User: The target is a bacterial DUF5615 domain-containing protein: MKTLRYLADLHISPLTCELLREAGYFVVRVSDVLCPAASDEEILRYARKHQMIIITQDLDFSALLAITNASQPSVITLRLAIPHPHSVAKILCQVLPGVEPDLVRGAIISVTEDKVKVRTLPVH

The starting binder is a nanobody: QVQLQESGGGLVQPGGSLRLSCAASGLTFSKYLASWYRQAPGKERELVATTLGIVGIIQYADSVKGRFTISRDNAKNTVSLQMNSLKPEDTAVYYCNLEDISSLDPPEYWGQGTQVTVSS

The predicted pose of the binder on its target:
């Protein structure tokens, strides 16, 4: 299997990304690879082309995937009350190993402090 | 035009070391994802090590962790793979790969490969 690649949107702290890299994950931020004015649709196209999994804190990507009936890319949506960078990195390190098969196949993963929900793509 | 040339392969005894080098011409190296792949006879090509300089990523296949070290020199446009404690299962053709991860339509470049043989 290929090493999974993650693309973090701008709301994900640079410190969170550094902590994930130290834990062995391939993570880049949108600002590392795309214009700061890139639209959500451009970010989705980029992630699809580079086989990247989006990490985000909002629902816009999930909504776009549902509307377009897309099977890729996978999206991880963080729904945390206070997303402190160390806490976010810790939660992701706990969650990601268990959902890697779903992320390969195409999924929307919703993460709260209490639970992880997996919804297989395409949404329909 | 971008060209990649690998060097440093050869025959070595188990437990020995080799240093592979990949020189790139025709590009500015710092934005590229640089990787070493290997392919043993009858097997699929597999990722060995990768580095992305813009964010400081370095990753290794589990089978080589602690034995292999990838490094890059952006001024010389080279990526190197130091291979220590070599085993017979490391025998393969090793390929250098560059991927422009900043592009929406990424060009990808491969070298011709260099043979590494670990045998007594």

How does it sit on the target?

Model: It has no reliably predicted placement. All structures and outcomes here are computed, and none is measured. Numbering runs sequentially along each chain rather than by an antibody scheme, and residues are the binder's unless marked as the target's.

User: Take L33F/S103A, in CDR1 and CDR3. Does the variant or the starting design bind more strongly?

Model: The starting design is predicted to be stronger and is kept. Neither has a dependable placement, so contacts cannot explain the difference.

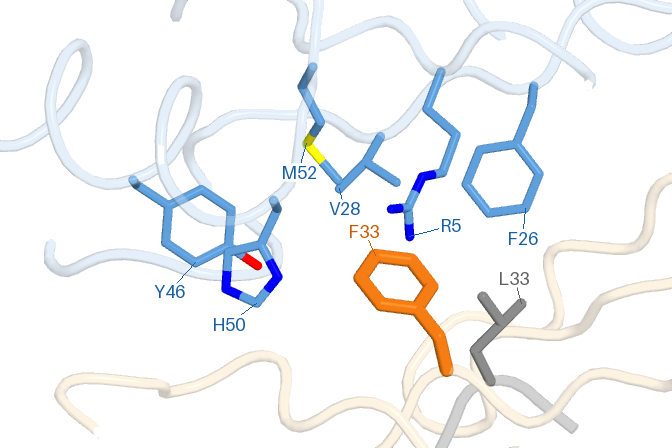
L33F is shown with target Arg5, Phe26 and Val28, with the old side chain gray, the new one orange and the target's residues blue. The close-ups each come from a single predicted structure, whose polar contacts are dashed; some don't hold up in repeat predictions, and the text doesn't count them.

User: If L52F/Q59F/S102I/L104I were made across CDR2 and CDR3, would binding suffer?

Model: Yes, predicted binding suffers, so the starting design stays. The loops become more hydrophobic without finding a clear position on the target.

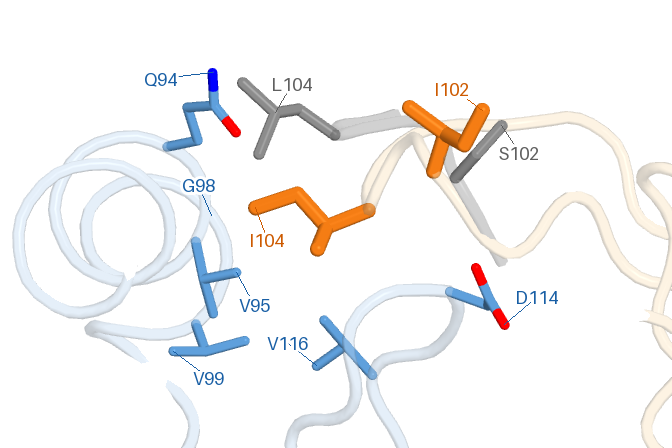
L104I and S102I are shown with target Gln94, Val95 and Val99, the old binder laid onto the new pose.

User: Is I101M/S103G, in CDR3, a gain-of-affinity change?

Model: Yes, predicted affinity improves, making this the best design so far. A definite placement emerges: Met101 rests on target Phe26 and makes a backbone hydrogen bond to target Tyr46, while Gly103 bonds backbone to backbone with target Val33. Glycine's flexibility may let the loop settle closer, though neither swap is tested alone.

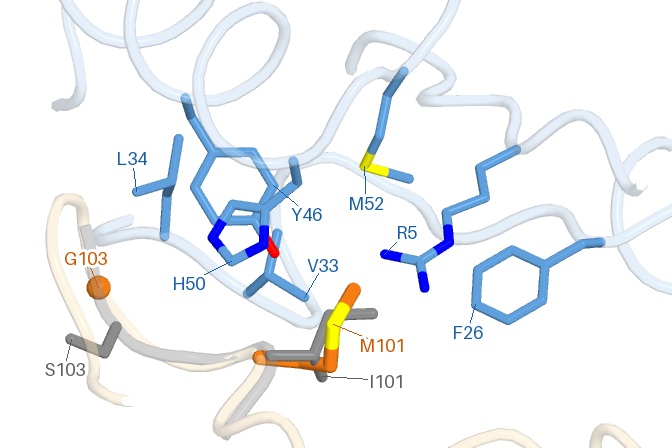
I101M and S103G are shown with target Phe26, Val33 and Tyr46.

User: In that design, Leu33 touches target Phe26, Val55 touches target Arg21 and Asp32, and Asp105 forms a salt bridge with target Lys49. Is L33Y/V55N/D105Q harmful or helpful?

Model: Very harmful, the predictions suggest, and the placement becomes uncertain. Adding polarity at two packing positions while removing a charge pair may disturb too much at once.

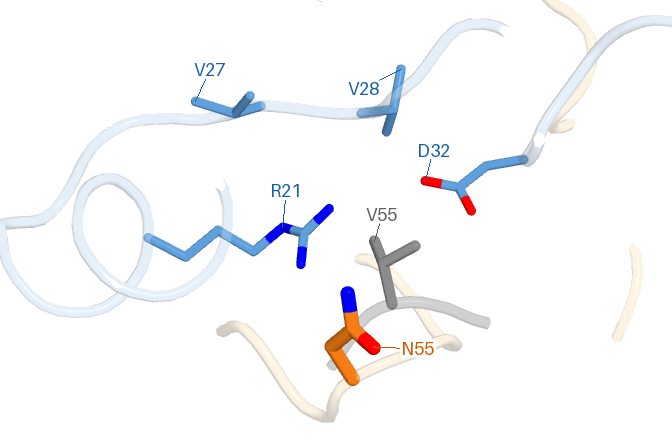
V55N is shown with target Arg21 and Asp32, the variant laid onto the earlier pose.

User: Leu33 lies on target Phe26, Leu52 grazes target Phe26 and Val28, and Leu104 meets target Glu42 and Tyr46. Would L33Y/L52F/L104I count as affinity-maturing?

Model: No, it sharply erodes predicted affinity and leaves no reliable placement. Tyr33 is shared with the previous step, so its bulky ring is a suspect, though unproven.

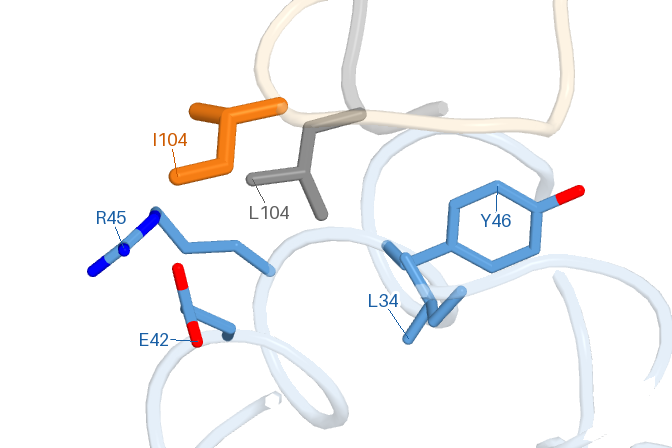
L104I is shown with target Leu34, Glu42, Arg45 and Tyr46.

User: Ile57 sits against target Arg21 and Phe26, and Leu104 against target Glu42 and Tyr46. How does I57A/L104F stack up against the best design so far?

Model: Far behind it in predicted binding, with no trustworthy placement. Trimming Ile57 may remove support that this design needs, but its effect cannot be separated from that of Phe104.

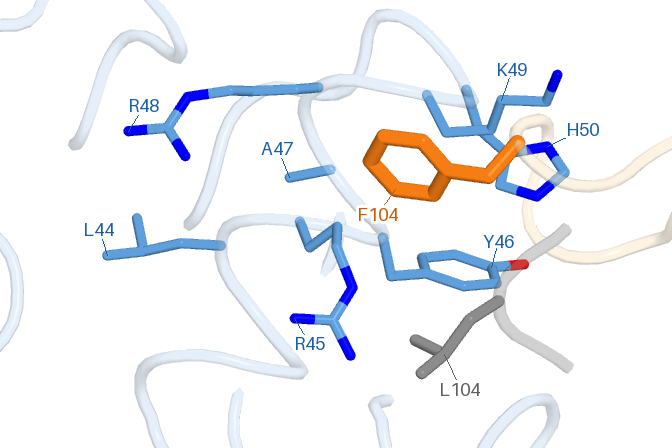
L104F is shown with target Arg45, Tyr46 and Lys49, the variant laid onto the earlier pose.

User: G103Q/D105F replaces the glycine bonded to target Val33 and the aspartate paired with target Lys49. Which ranks higher, this or the best design so far?

Model: The best design so far is predicted to bind much more strongly. The variant's position is unresolved. Glutamine may restrict a turn that glycine allows, and phenylalanine cannot form a salt bridge.

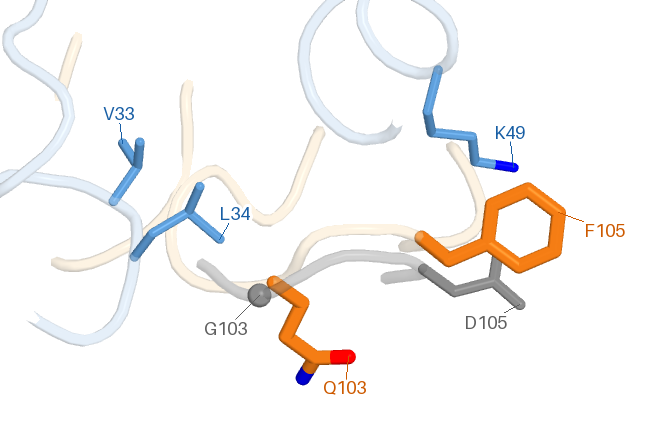
G103Q and D105F are shown with target Val33, Leu34 and Lys49, the variant laid onto the earlier pose.

User: Gln59 hydrogen-bonds to the backbone of target Gly24 and touches target Phe26. Would binding suffer with Q59Y/G103W/L104M, which also alters the contacts with target Val33, Glu42 and Tyr46?

Model: Yes, modelled binding suffers badly, and no clear placement remains. Losing Gly103 is again a plausible cause, although the other swaps could contribute.

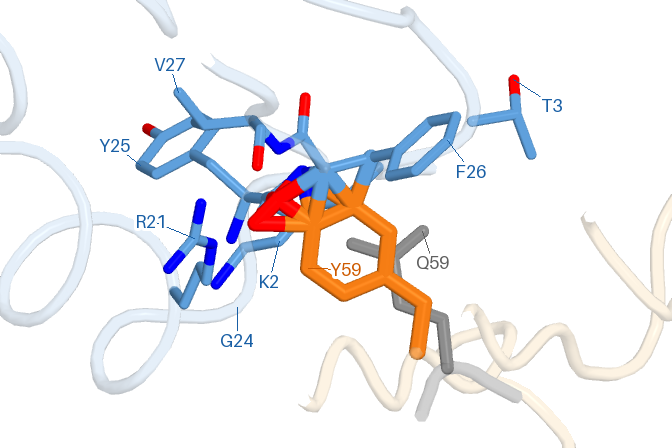
Q59Y is shown with target Gly24, Tyr25 and Phe26.

User: Leu52 brushes target Phe26 and Val28, Ile54 brushes target Asp32, Gly56 has no lasting contact, and Leu104 meets target Glu42 and Tyr46. Does L52F/I54V/G56D/L104F gain affinity?

Model: Yes, predicted affinity improves, and all four swaps carry forward. Phe52 presses on target Val28, and Phe104 spreads across target Leu34, Glu42, Arg45 and Tyr46. Val54 still only brushes target Asp32, and Asp56 stays free. The rings may fill the surface better, but each also appears in earlier losing variants, so context seems to matter.

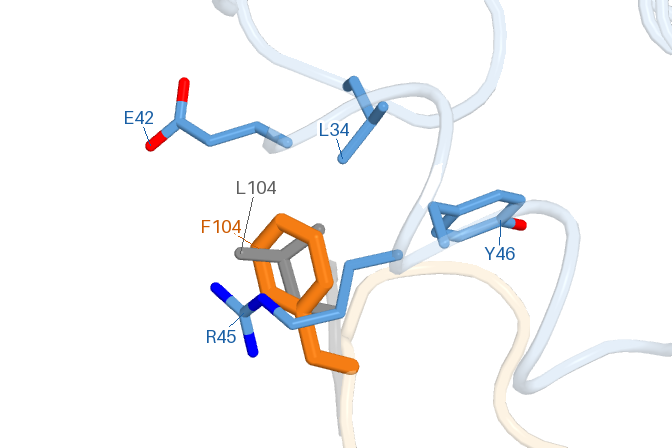
L104F is shown with target Leu34, Glu42, Arg45 and Tyr46.

User: Ile58, Pro107 and Glu108 make no consistent target contact. Is I58T/P107I/E108Y harmful or helpful?

Model: Helpful, by prediction, and it becomes the best design so far. The new residues also stay off the target. Elsewhere, Leu47 gains contact with target Met1 and Met101 with target Met52, while Glu99 loses a hydrogen bond to target His50. The benefit may be indirect, perhaps through loop shape.

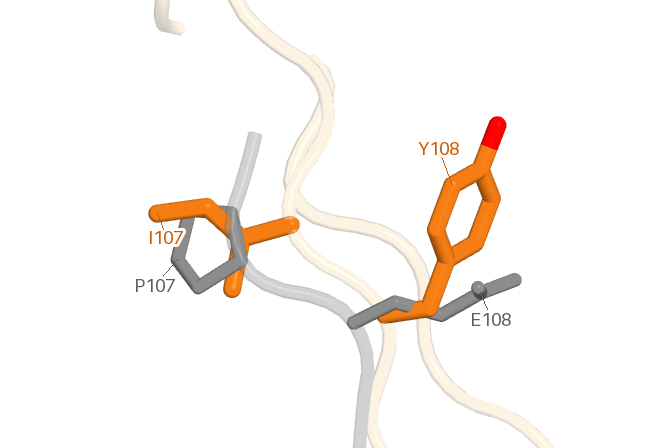
E108Y and P107I are shown with no target residue close enough to draw.

User: Ala34 has no stable target contact, while Ile57 lies against target Arg21 and Phe26. Would A34M/I57A mature affinity?

Model: No, predicted affinity stays about flat, and the pair is not adopted. Met34 stays off the target, and Ala57 keeps only target Phe26. Phe52 gains target Phe26, and Leu47 and Gln59 reach target Thr3, while contacts with target Met1, Gly24 and Asp32 drop away. These shifts may roughly cancel.

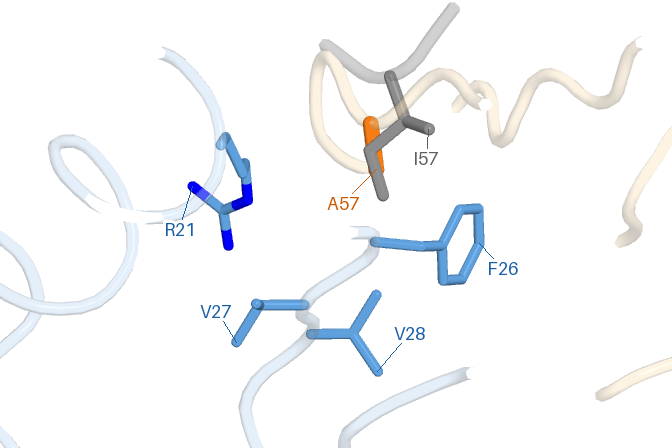
I57A is shown with target Arg21 and Phe26.

User: Leu33 rests on target Phe26, and Pro106 on target Lys49 and His50. How does L33F/P106L compare with the best design so far?

Model: Far behind it in modelled binding. Phe33 touches target Arg5, Phe26, Val28 and Met52, but Leu106 only grazes target Lys49. The Asp105 salt bridge and the contact of Val55 with target Arg21 also disappear. The larger ring may displace its neighbours, or CDR3 may need proline's rigidity. Extra contacts at one position do not ensure a better interface.

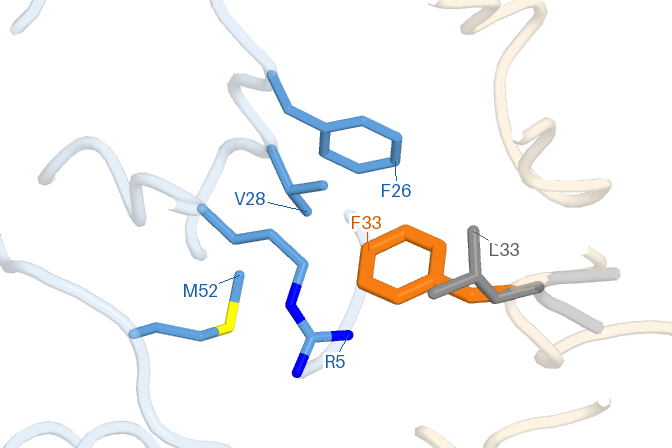
L33F is shown with target Arg5, Phe26, Val28 and Met52.

User: Val54, Val55 and Ile57 together cover target Arg21, Phe26 and Asp32, and Asp105 pairs with target Lys49. Which binds more strongly, V54R/V55E/I57V/D105N or the best design so far?

Model: The best design so far, by a wide predicted margin. Arg54 loses contact, and Glu55 brings a negative charge near target Asp32. Val57 keeps its partners, while Asn105 touches target Lys49 without a salt bridge. Repulsion at position 55 is a likely contributor.

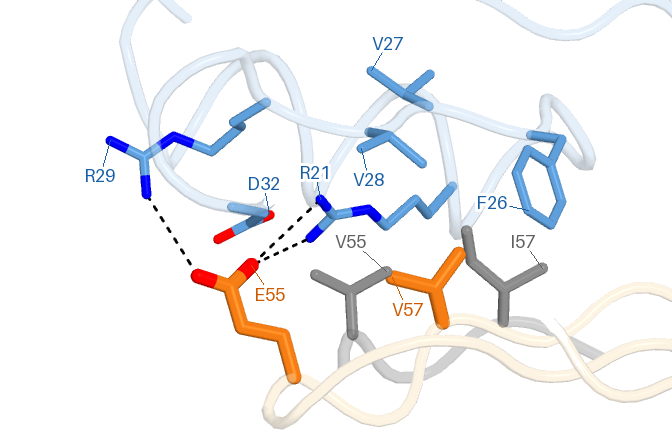
I57V and V55E are shown with target Arg21, Phe26 and Asp32.

User: Ile57 touches target Arg21 and Phe26, and Phe104 covers target Leu34, Glu42, Arg45 and Tyr46. If I57L/F104D were made, would binding suffer?

Model: No, it is expected to hold about steady, so the best design so far stands. Leu57 keeps the same partners, whereas Asp104 only skims target Lys49 and His50. Asp105 gains packing against target Lys49, but the contacts do not really explain why losing the ring is tolerated.

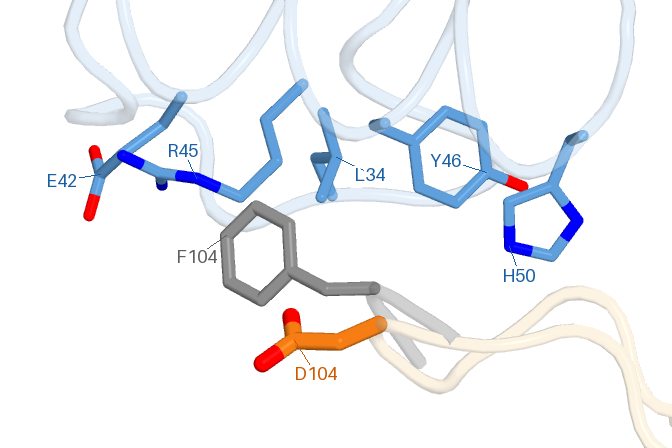
F104D is shown with target Leu34, Glu42, Tyr46 and His50.

User: Met101 has a backbone bond to target Tyr46 and touches target Met52, and Asp105 pairs with target Lys49. Is M101L/D105S a gain-of-affinity change?

Model: No, computed affinity is essentially unchanged, and the swaps are set aside. Leu101 preserves both contacts, while Ser105 just brushes target Lys49 and His50. The salt bridge therefore seems dispensable here.

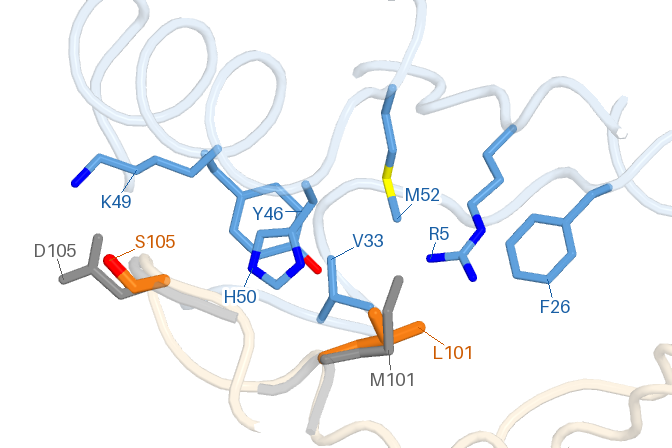
M101L and D105S are shown with target Tyr46, Lys49 and Met52.

User: Neither Ser30 nor Ala34, in CDR1, consistently touches the target. Is S30D/A34M harmful or helpful?

Model: Helpful, according to the predictions, and both swaps are kept. Neither new residue makes a lasting contact, but nearby Lys31 gains target Val33, while Met101 loses target Met52. A subtle reshaping of CDR1 may be responsible.

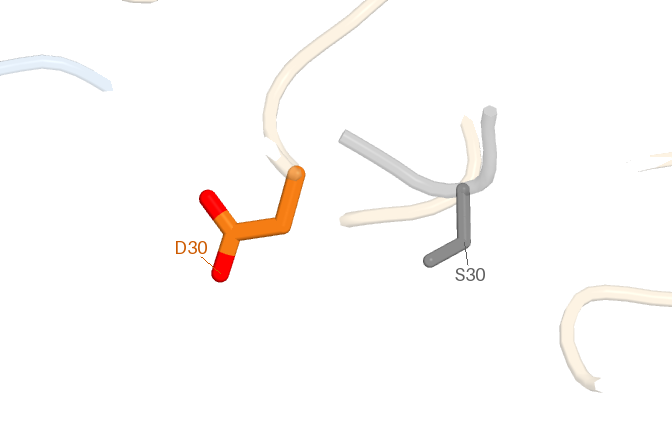
S30D is shown with the old binder laid onto the new pose and no target residue close enough to draw.

User: Lys31 now lies against target Asp32 and Val33, and Gly103 makes a backbone hydrogen bond to target His50. Would K31E/G103D be affinity-maturing?

Model: No, it greatly erodes predicted affinity. Glu31 scarcely reaches target Asp32, plausibly because like charges repel. Asp103 keeps the bond to target His50 and Glu99 gains one, but Phe104 loses its own, which suggests that replacing glycine disturbs the loop.

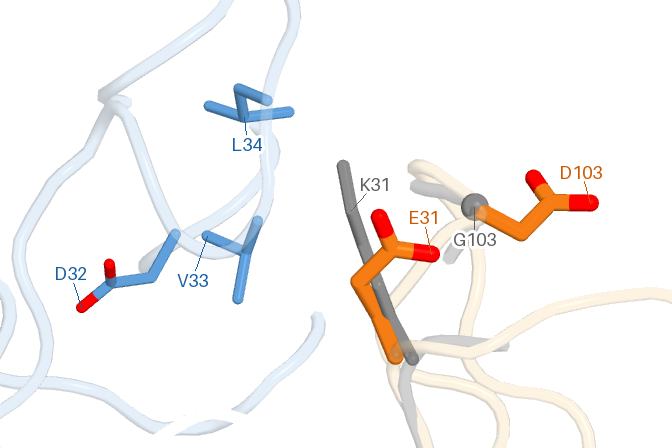
G103D and K31E are shown with target Asp32, Val33 and Leu34.

User: Which design is best overall, and what does this target want?

Model: The best carries S30D/A34M/L52F/I54V/G56D/I58T/I101M/S103G/L104F/P107I/E108Y. It has a confidently modelled interface and is predicted to bind far better than the start.

Its sequence is: QVQLQESGGGLVQPGGSLRLSCAASGLTFDKYLMSWYRQAPGKERELVATTFGVVDITQYADSVKGRFTISRDNAKNTVSLQMNSLKPEDTAVYYCNLEDMSGFDPIYYWGQGTQVTVSS

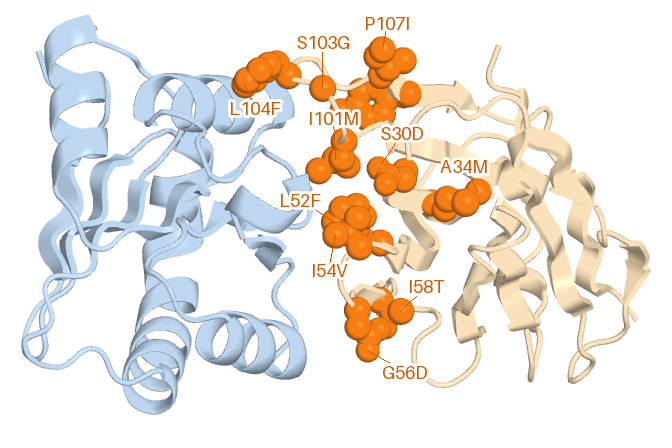
The whole final complex is shown with the target pale blue, the binder pale orange and the side chains that differ from the start as orange spheres.

The predictions favor hydrophobic cover around target Phe26, Val28 and Arg21, supplied by Leu33, Phe52, Val55 and Ile57, with Gln59 bonding to the backbone of target Gly24. Lys31 and Val54 lie against target Asp32. In CDR3, Glu99 pairs with target Arg5, Met101, Gly103 and Phe104 make backbone bonds to target Tyr46 or His50, and Pro106 rests on target Lys49 and His50.

Some positions look forgiving in the right setting: 57 accepts leucine or alanine, 101 leucine, 104 aspartate and 105 serine. Swaps without direct target contact can also help.

The predictions disfavor aromatic rings at 33, polar residues at 55, acids facing target Asp32, and replacing Gly103 or Pro106. Each of these appears only alongside other swaps, so they are cautions rather than proven rules.